# Shaping a minibinder for a Pseudomonas thioesterase domain

The binder covers an exposed strand edge and the helices on either side, a surface that mixes open backbone, hydrophobic patches and charged side chains. It belongs to a thioesterase domain-containing protein from an unclassified Pseudomonas.

Target: MYAHKFHRRAGDPNDLAGKIRLICFASSVGEQVQFRRWSSQLSDHIELLAVDTPMFAQLSGAEALPALIERLSTYLGSPHALFAQGASGAVAYQVAEAAQRRFPGCTRHVFVSSCNAPEPSDPALNIPLTVLYPAGAATALASWRDYNHRELELIELPNPQPGDSRGQQRLLQIINTHLGLLSL

Starting binder, 65 residues: MKKKEVIIIRFPLRKNPDGSLSLVITVIAFEEDEDVDDEEFLEAVKKNTDDEEYIEEIEEALKAN

Backbone model:
């Protein structure tokens, strides 16, 4: 049956058990490099995968989404979490919805930063969702106010200052904490 | 040291001779030690793709940050 296990439980050093992929949707090569540099600051159980999606916005998502899901299917069939910033938030949400249907239980968490709430969809996501926003981002926060999701968490990050890494450090701490609990 | 799988999935847009656009899916995959520096990372990318425009973009992004 579909409950047949391909994945071993957490704590087995010889397979994917106890590890989780963080799939990050980059809208630029600069973001891709940024995400790669996160790898050394993430817990050892978190394996980062960067997906370059700048063309997604130009092709109106719908045409690119099936191709993206098919290419990601190997990774979506194993424990993973999703991360996106800004305009890429819509991509992360769409991927989560598709993964929930095709690979139930494999998407453990969705993190979106500095982005607006997606248009309501049916069915709603049944995956923990953490929304990160910088101080003063009233427009992004307002779009989430009416978004009813049972496992929705809204977290304000420190307002960025030139040369101030506190926002990034806090974001990585949140990711490590949320995905560390999933690994245990 | 622990090795880490690096997987980069790109969807570059290519313009066809007839003016239409094509989506080309490219995967760059390799293993590296978790603690490699930016120069070693760049060299690994160069060994695993011949996309010169992408390599140049990576170089510029690494210098900017």
């Amino acid at each position: 049956m579909y409950a047949h296990k391909f994945h071993r439980r957490a704590g087995d050093p010889n397979d994917l058990a106890g590890k989780i992929r963080l799939i990050c949707f980059a809208s630029s090569v600069g973001e891709q490099v940024q995400f790669r540099r996160w790898s050394s600051q993430l817990s050892d159980h978190i394996e980062l995968l960067a997906v370059d999606t700048p063309m997604f916005a130009q092709l109106s998502g719908a045409e690119a989404l099936p191709a993206l899901i098919e290419r990601l299917s190997t990774y979506l069939g194993s424990p993973h979490a999703l991360f996106a910033q800004g305009a890429s938030g819509a991509v992360a949400y769409q991927v989560a919805e598709a993964a929930q249907r095709r690979f139930p239980g494999c998407t453990r968490h969705v993190f979106v930063s500095s982005c607006n709430a997606p248009e309501p969809s049916d069915p709603a996501l049944n995956i923990p969702l953490t929304v990160l926003y910088p101080a003063g981002a009233a427009t992004a926060l307002a779009s989430w106010r009416d978004y009813n999701h049972r496992e929705l968490e809204l977290i304000e990050l420190p307002n960025p200052q030139p040369g101030d890494s506190r926002g990034q450090q806090r974001l990585l701490q949140i990711i490590n904490t949320h995905l560390g609990l999933l690994s245990l | 040291m622990k090795k880490k799988e690096v997987i980069i999935i790109r969807f570059p847009l290519r313009k066809n001779p007839d003016g239409s656009l094509s989506l080309v899916i490219t995967v760059i995959a390799f293993e590296e030690d978790e603690d490699v520096d930016d120069e070693e990372f760049l060299e690994a990318v160069k060994k695993n793709t011949d996309d010169e425009e992408y390599i140049e973009e990576i170089e510029e992004a690494l210098k900017a940050n």

Every structure and effect on binding here is computed, not measured. Each variant is built on the incumbent, the best design so far, and compared with it. Mutations always belong to the binder.

## The binder's strands and loops

Q: How does L13M, in the second strand, rate as a change to binding?

A: Neutral, by prediction, so the incumbent stays. L13 rests against target M55 and L59. Methionine keeps only L59, while binder E34 picks up target S40. A flexible hydrophobic side chain seems an adequate substitute here.

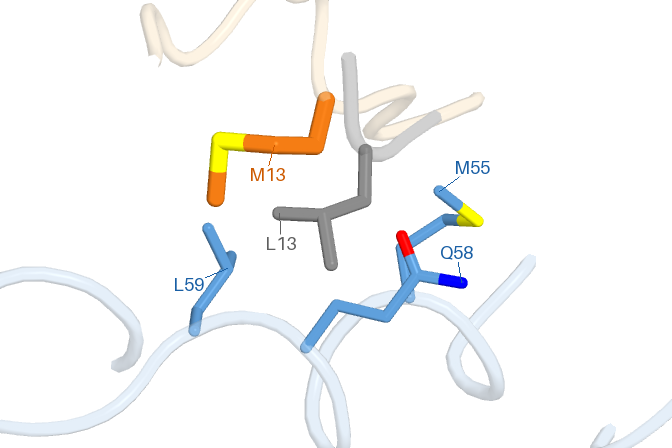
L13M beside target M55, Q58 and L59, with the old side chain gray, the new one orange and target residues blue. Throughout, dashed lines are the polar contacts of just the one model drawn; only those that persist from model to model count as bonds in the text.

Q: How is binding affected by K2M, F11P and D38I together?

A: Very negatively, in the prediction: no reliable pose emerges, and the variant is dropped. K2 has no steady partner, but loop residue F11 lies against target V51 and L68, and D38, in the first helix, forms salt bridges with target R36 and R37. Losing the ring or the charge could each be costly, and their effects cannot be separated.

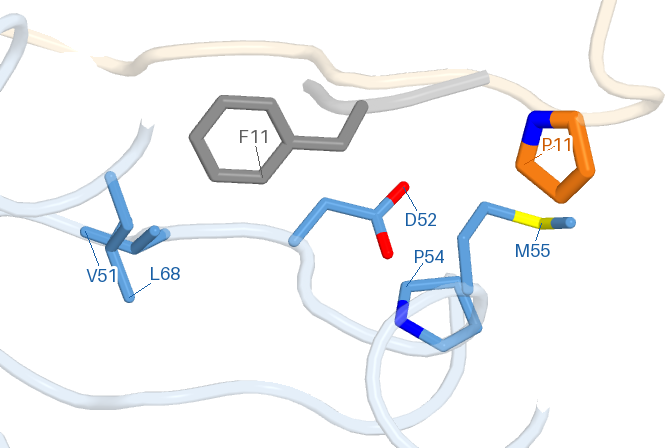
F11P laid onto the earlier design's pose, with target V51, D52, P54, M55 and L68.

Q: Assume E5Y is introduced in the first strand. Is binding predicted to drop?

A: No, it is predicted to stay level, and the incumbent remains. Tyrosine removes a negative charge near target E47 but only grazes target L48. The pose shifts, parting binder I7 from target Y75 and breaking binder E32's salt bridge to target R36. These losses may cancel any relief from repulsion.

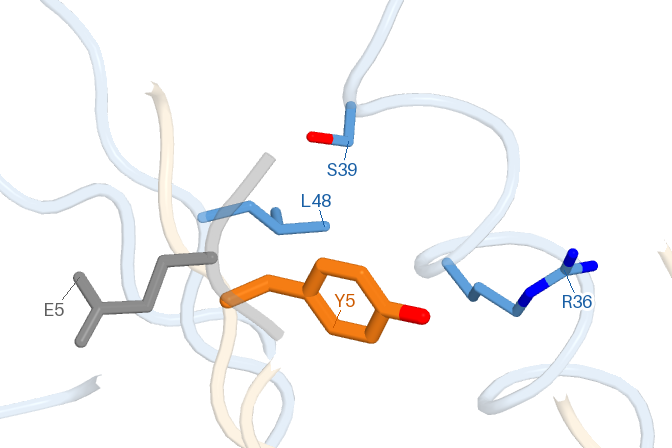
E5Y with the old binder laid onto the new pose, near target R36, S39 and L48.

Q: How would binding shift if the binder took on D37Y, in the loop before its first helix?

A: It is predicted to strengthen, and this variant becomes the incumbent. Neither aspartate nor tyrosine touches the target steadily, so the contacts do not explain the gain.

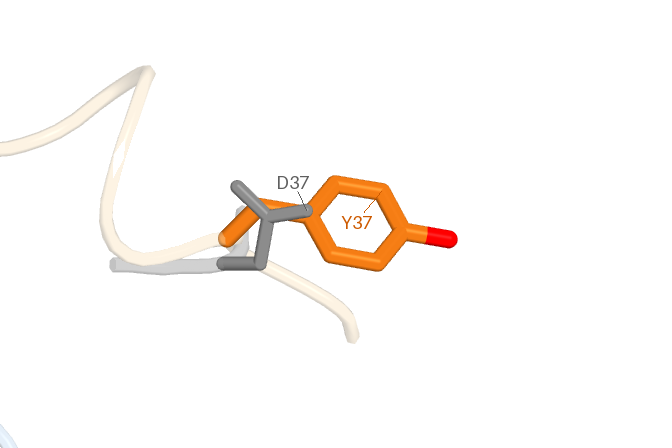
D37Y, with no target residue close enough to be drawn.

## The second helix and the sheet

Q: How does L62H, in the second helix, rate?

A: Very harmful, by prediction, with no dependable pose, so it is discarded. L62 sits against target V33. Polar histidine probably suits that hydrophobic spot poorly, though it might also disturb the binder's own fold.

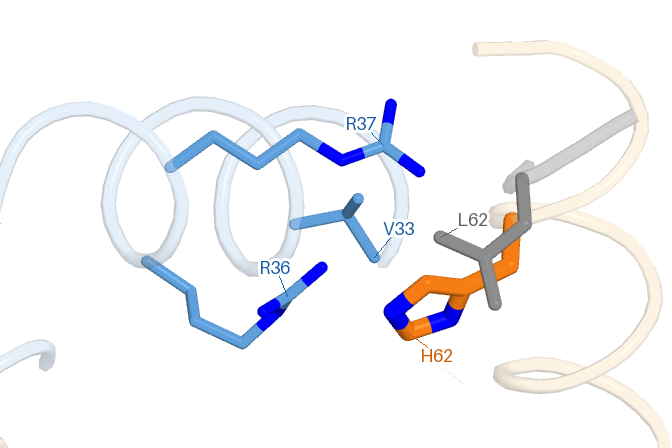
L62H near target V33, R36 and R37.

Q: How is binding affected by L13M, E57Q and A61I together?

A: Very negatively, the prediction says; the pose becomes uncertain and none is kept. In the incumbent, L13 meets target M55, Q58 and L59, while the second helix covers target V29 with E57 and both V29 and V33 with A61. L13M alone is neutral on the starting design, so suspicion falls on the helix. Isoleucine may crowd the space alanine fits, but no variant isolates it.

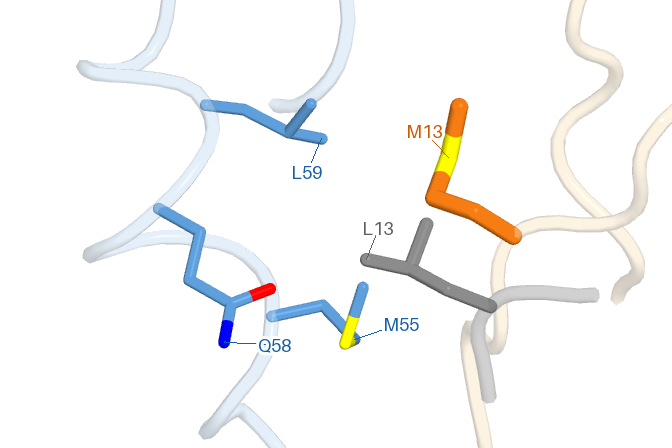
L13M with target M55, Q58 and L59.

Q: Assume R10H is introduced in the first strand. Is binding predicted to drop?

A: No, it is predicted to rise, giving a new incumbent. Arginine's salt bridge with target D52 gives way to a histidine hydrogen bond, and the ring leans on target P54. Binder F11 gains a backbone bond with target D52, and binder I9's backbone bonds to target Q32. Binder I25 also reaches target Y2, though binder L23 leaves target L59. The compact ring may let the strands pair more closely, outweighing the lost charge.

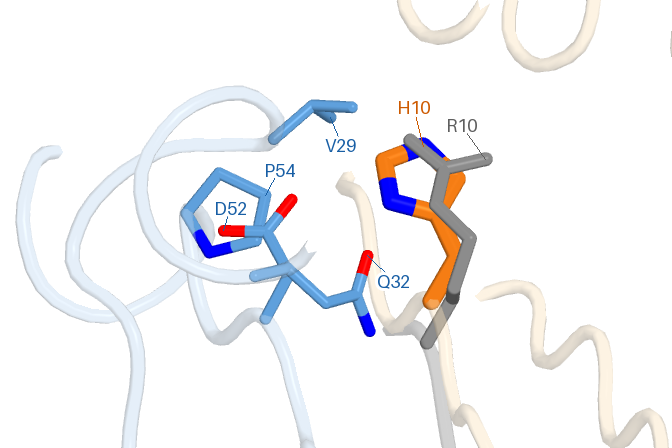
R10H among target V29, Q32, D52 and P54.

## The third strand and the chain ends

Q: How would binding shift if the third strand took on E32V?

A: It is predicted to weaken sharply, so E32 stays. Glutamate forms a salt bridge with target R36, whereas valine finds no steady partner. Binder I9, L13 and N65 also lose their respective contacts with target Q32, Q58 and Q34. The charge pair may help hold this incumbent in position.

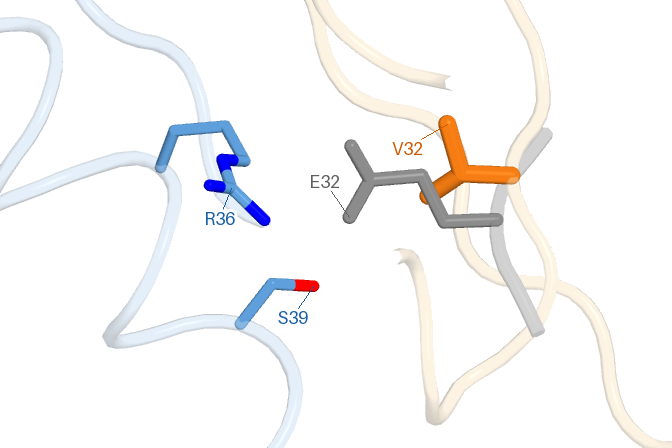
E32V near target R36 and S39.

Q: How does V27T, in the same strand, rate?

A: Neutral, by prediction, and it is not adopted. Valine only brushes target A3, H4 and Y75. Threonine, similar in shape, lies against target R71 and hydrogen-bonds to it. Binder I9 also gains target R71, while binder I25 loses target Y2. The new bond brings no evident net benefit.

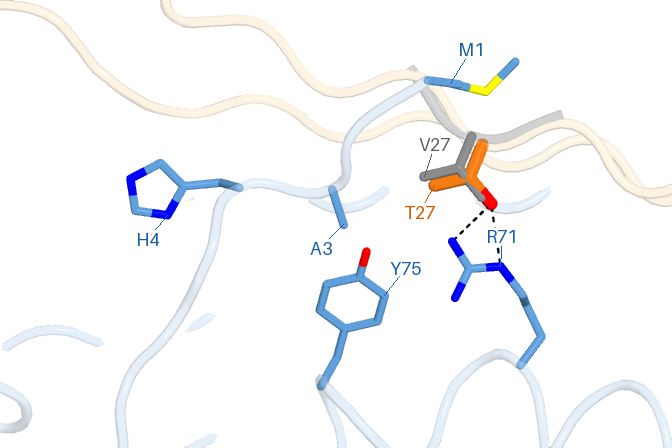
V27T with target M1, A3, H4, R71 and Y75.

Q: How is binding affected by E5L and I7T, both in the first strand?

A: Positively, in the prediction, and both are carried forward. E5 has a salt bridge with target R21 but sits near the like charge of target E47; leucine gives up the bridge and rests against E47 without repulsion. T7 keeps isoleucine's backbone bonds with target L48 and A50 and its contact with L49, but loses Y75. Binder I25 and A61 release target Y2 and V33, respectively. Charge relief and threonine's liking for strands are plausible contributors, but neither mutation can claim the credit alone.

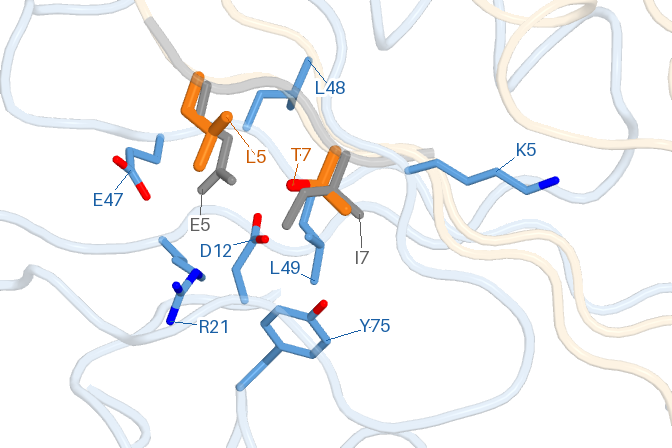
I7T and E5L near target R21, E47, L48, L49 and Y75.

Q: Assume S22E, E59A and N65Q are introduced. Is binding predicted to drop?

A: No, it is predicted to rise, and all three join the incumbent. Binder positions 22, in the third strand, and 59, in the second helix, have no steady target contact before or after. At the C-terminus, the longer glutamine keeps asparagine's hydrogen bond to target Q34 and also reaches target R37, lying against it and bonding to it. Binder F11 gains a backbone bond with target M55, which binder L13 now touches too. Glutamine's reach is a tempting explanation, but it is not tested alone.

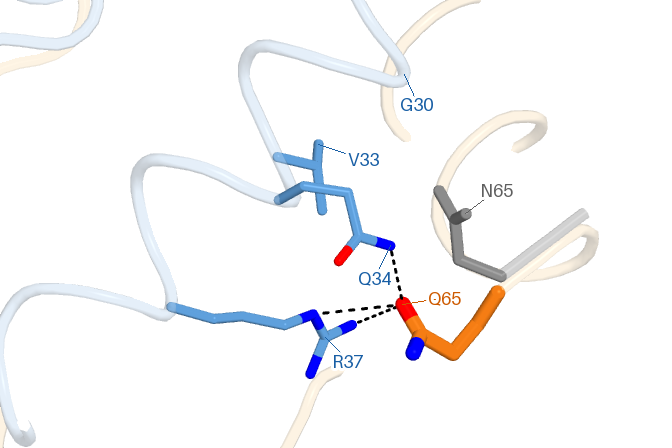
N65Q with target G30, V33, Q34 and R37.

## Around the target's helices and strand edge

Q: How would binding shift if the binder took on L13F?

A: It is predicted to weaken greatly, so leucine stays. Phenylalanine keeps target M55 and L59 but loses Q58. Despite some new contacts elsewhere, binder I9 and F11 lose their backbone bonds to target Q32 and D52, respectively, and binder H10 leaves target P54. A rigid ring may displace the neighbouring strand where flexible methionine can adapt.

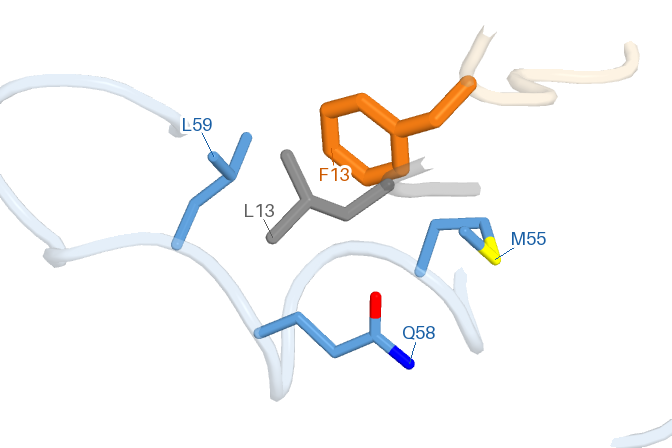
L13F beside target M55, Q58 and L59.

Q: How does the combination of F30H, E32V and E57Q rate?

A: Very harmful, by prediction, and it is set aside. H30, in the third strand, skims target R36, where phenylalanine has no steady contact. V32 loses the salt bridge to that arginine, while Q57 still covers target V29. Binder F11 finds target V51 and L72 but loses its backbone pairing with D52 and M55. E32V's earlier result makes it a suspect, though not necessarily the only one.

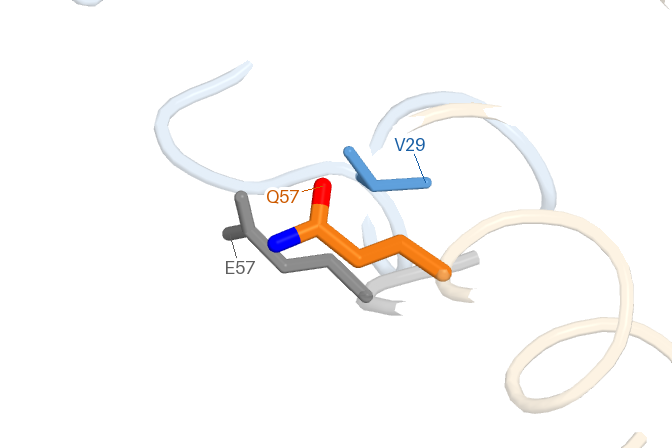
E57Q next to target V29.

Q: How is binding affected by V36D, in the loop before the first helix?

A: Very negatively, the prediction says, so valine stays. It only grazes target R36, whereas aspartate forms a salt bridge with it. Yet binder F11 loses its backbone bond with target M55, and binder Q65 its hydrogen bond to target R37. Another acid near binder E32 and D38 may unsettle the loop, costing more than the bridge returns.

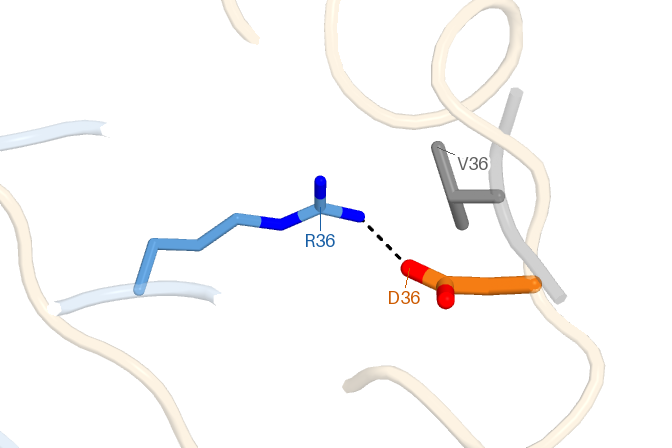
V36D beside target R36.

Q: Assume F30H is introduced alone. Is binding predicted to drop?

A: Yes, it is predicted to drop steeply, and the incumbent stands. Neither ring contacts the target steadily. Binder F11 trades target A67 and its backbone bond with M55 for V51 and L72, and binder Q65 loses its bond to target R37. The effect looks indirect; perhaps phenylalanine supports the binder's own core.

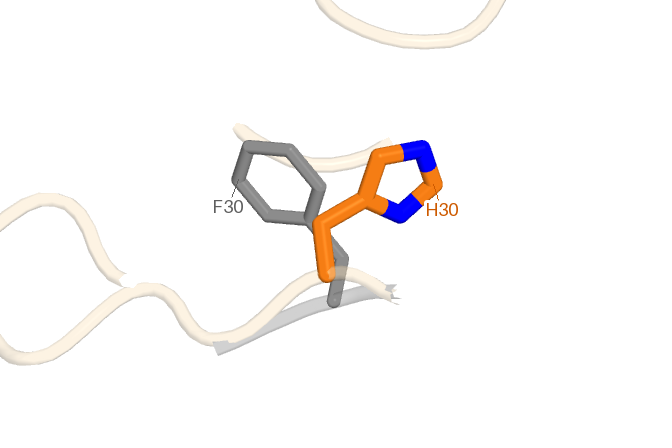
F30H, with no target residue near enough to be drawn.

Q: How would binding shift if this incumbent took on V27T?

A: It is predicted to weaken sharply, and the mutation is rejected. Both side chains merely brush target Y75, and the earlier bond to target R71 does not appear. Binder H10 loses target P54, and binder F11 loses target A67 and its backbone bond with M55. Threonine's hydroxyl may be tolerable only when it finds a partner, which would fit both outcomes.

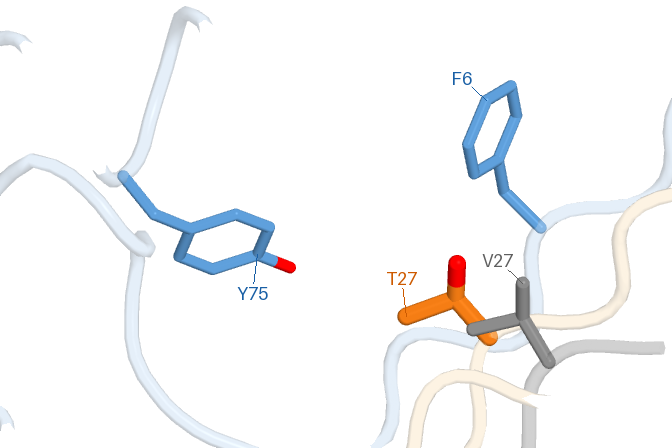
V27T near target F6 and Y75.

Q: How does T7S, in the first strand, rate?

A: Very harmful, by prediction, so threonine stays. Serine keeps the backbone bonds with target L48 and A50 but, lacking a methyl group, loses L49. The pose shifts, and despite new contacts elsewhere, binder I9, H10 and F11 lose their respective links to target Q32, P54 and the M55 backbone. Branching, shared by isoleucine and threonine, probably steadies this strand.

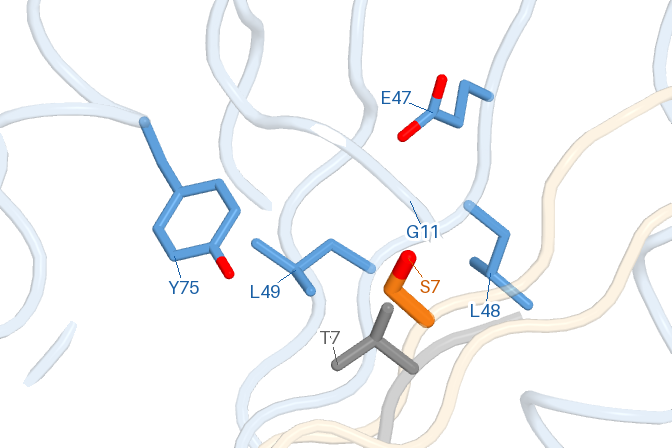
T7S with target G11, E47, L48, L49 and Y75.

## The whole interface

The best design carries E5L, I7T, R10H, S22E, D37Y, E59A and N65Q. It is predicted to bind far better than the start, with a confidently modelled interface.

Final binder: MKKKLVTIIHFPLRKNPDGSLELVITVIAFEEDEDVYDEEFLEAVKKNTDDEEYIEEIAEALKAQ

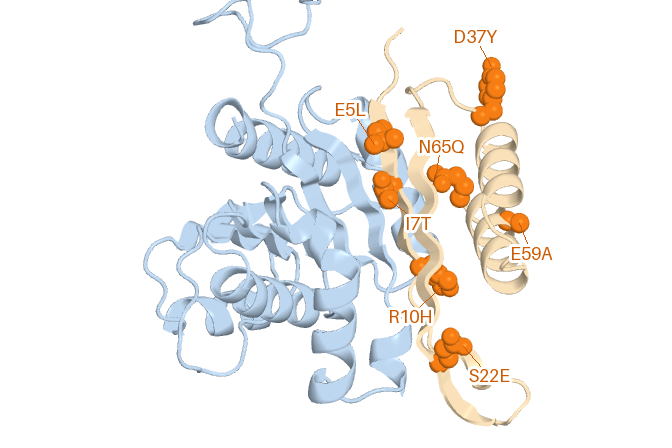
The whole final complex, with the target pale blue, the binder pale orange and side chains that differ from the start as orange spheres.

The predictions favor a binder that extends the target's sheet, with T7, I9 and F11 pairing along the backbone of target L48, A50, D52 and M55. They favor a branched side chain at binder position 7, histidine over arginine at 10 and, at least alongside T7, leucine at 5 facing target E47. Hydrophobic F11, L13 and L23 cover the region around target M55, while the second helix covers target V29. Acidic E32 and D38 meet target R36, and Q65 reaches target Q34 and R37.

The predictions disfavor a bulky ring at binder position 13, serine at 7, valine at 32, an extra acid at 36, an unpartnered hydroxyl at 27, and histidine in place of hydrophobic F30 or L62. Above all, they favor preserving the fit along the first strand and the loop after it, which a new salt bridge elsewhere does not necessarily replace.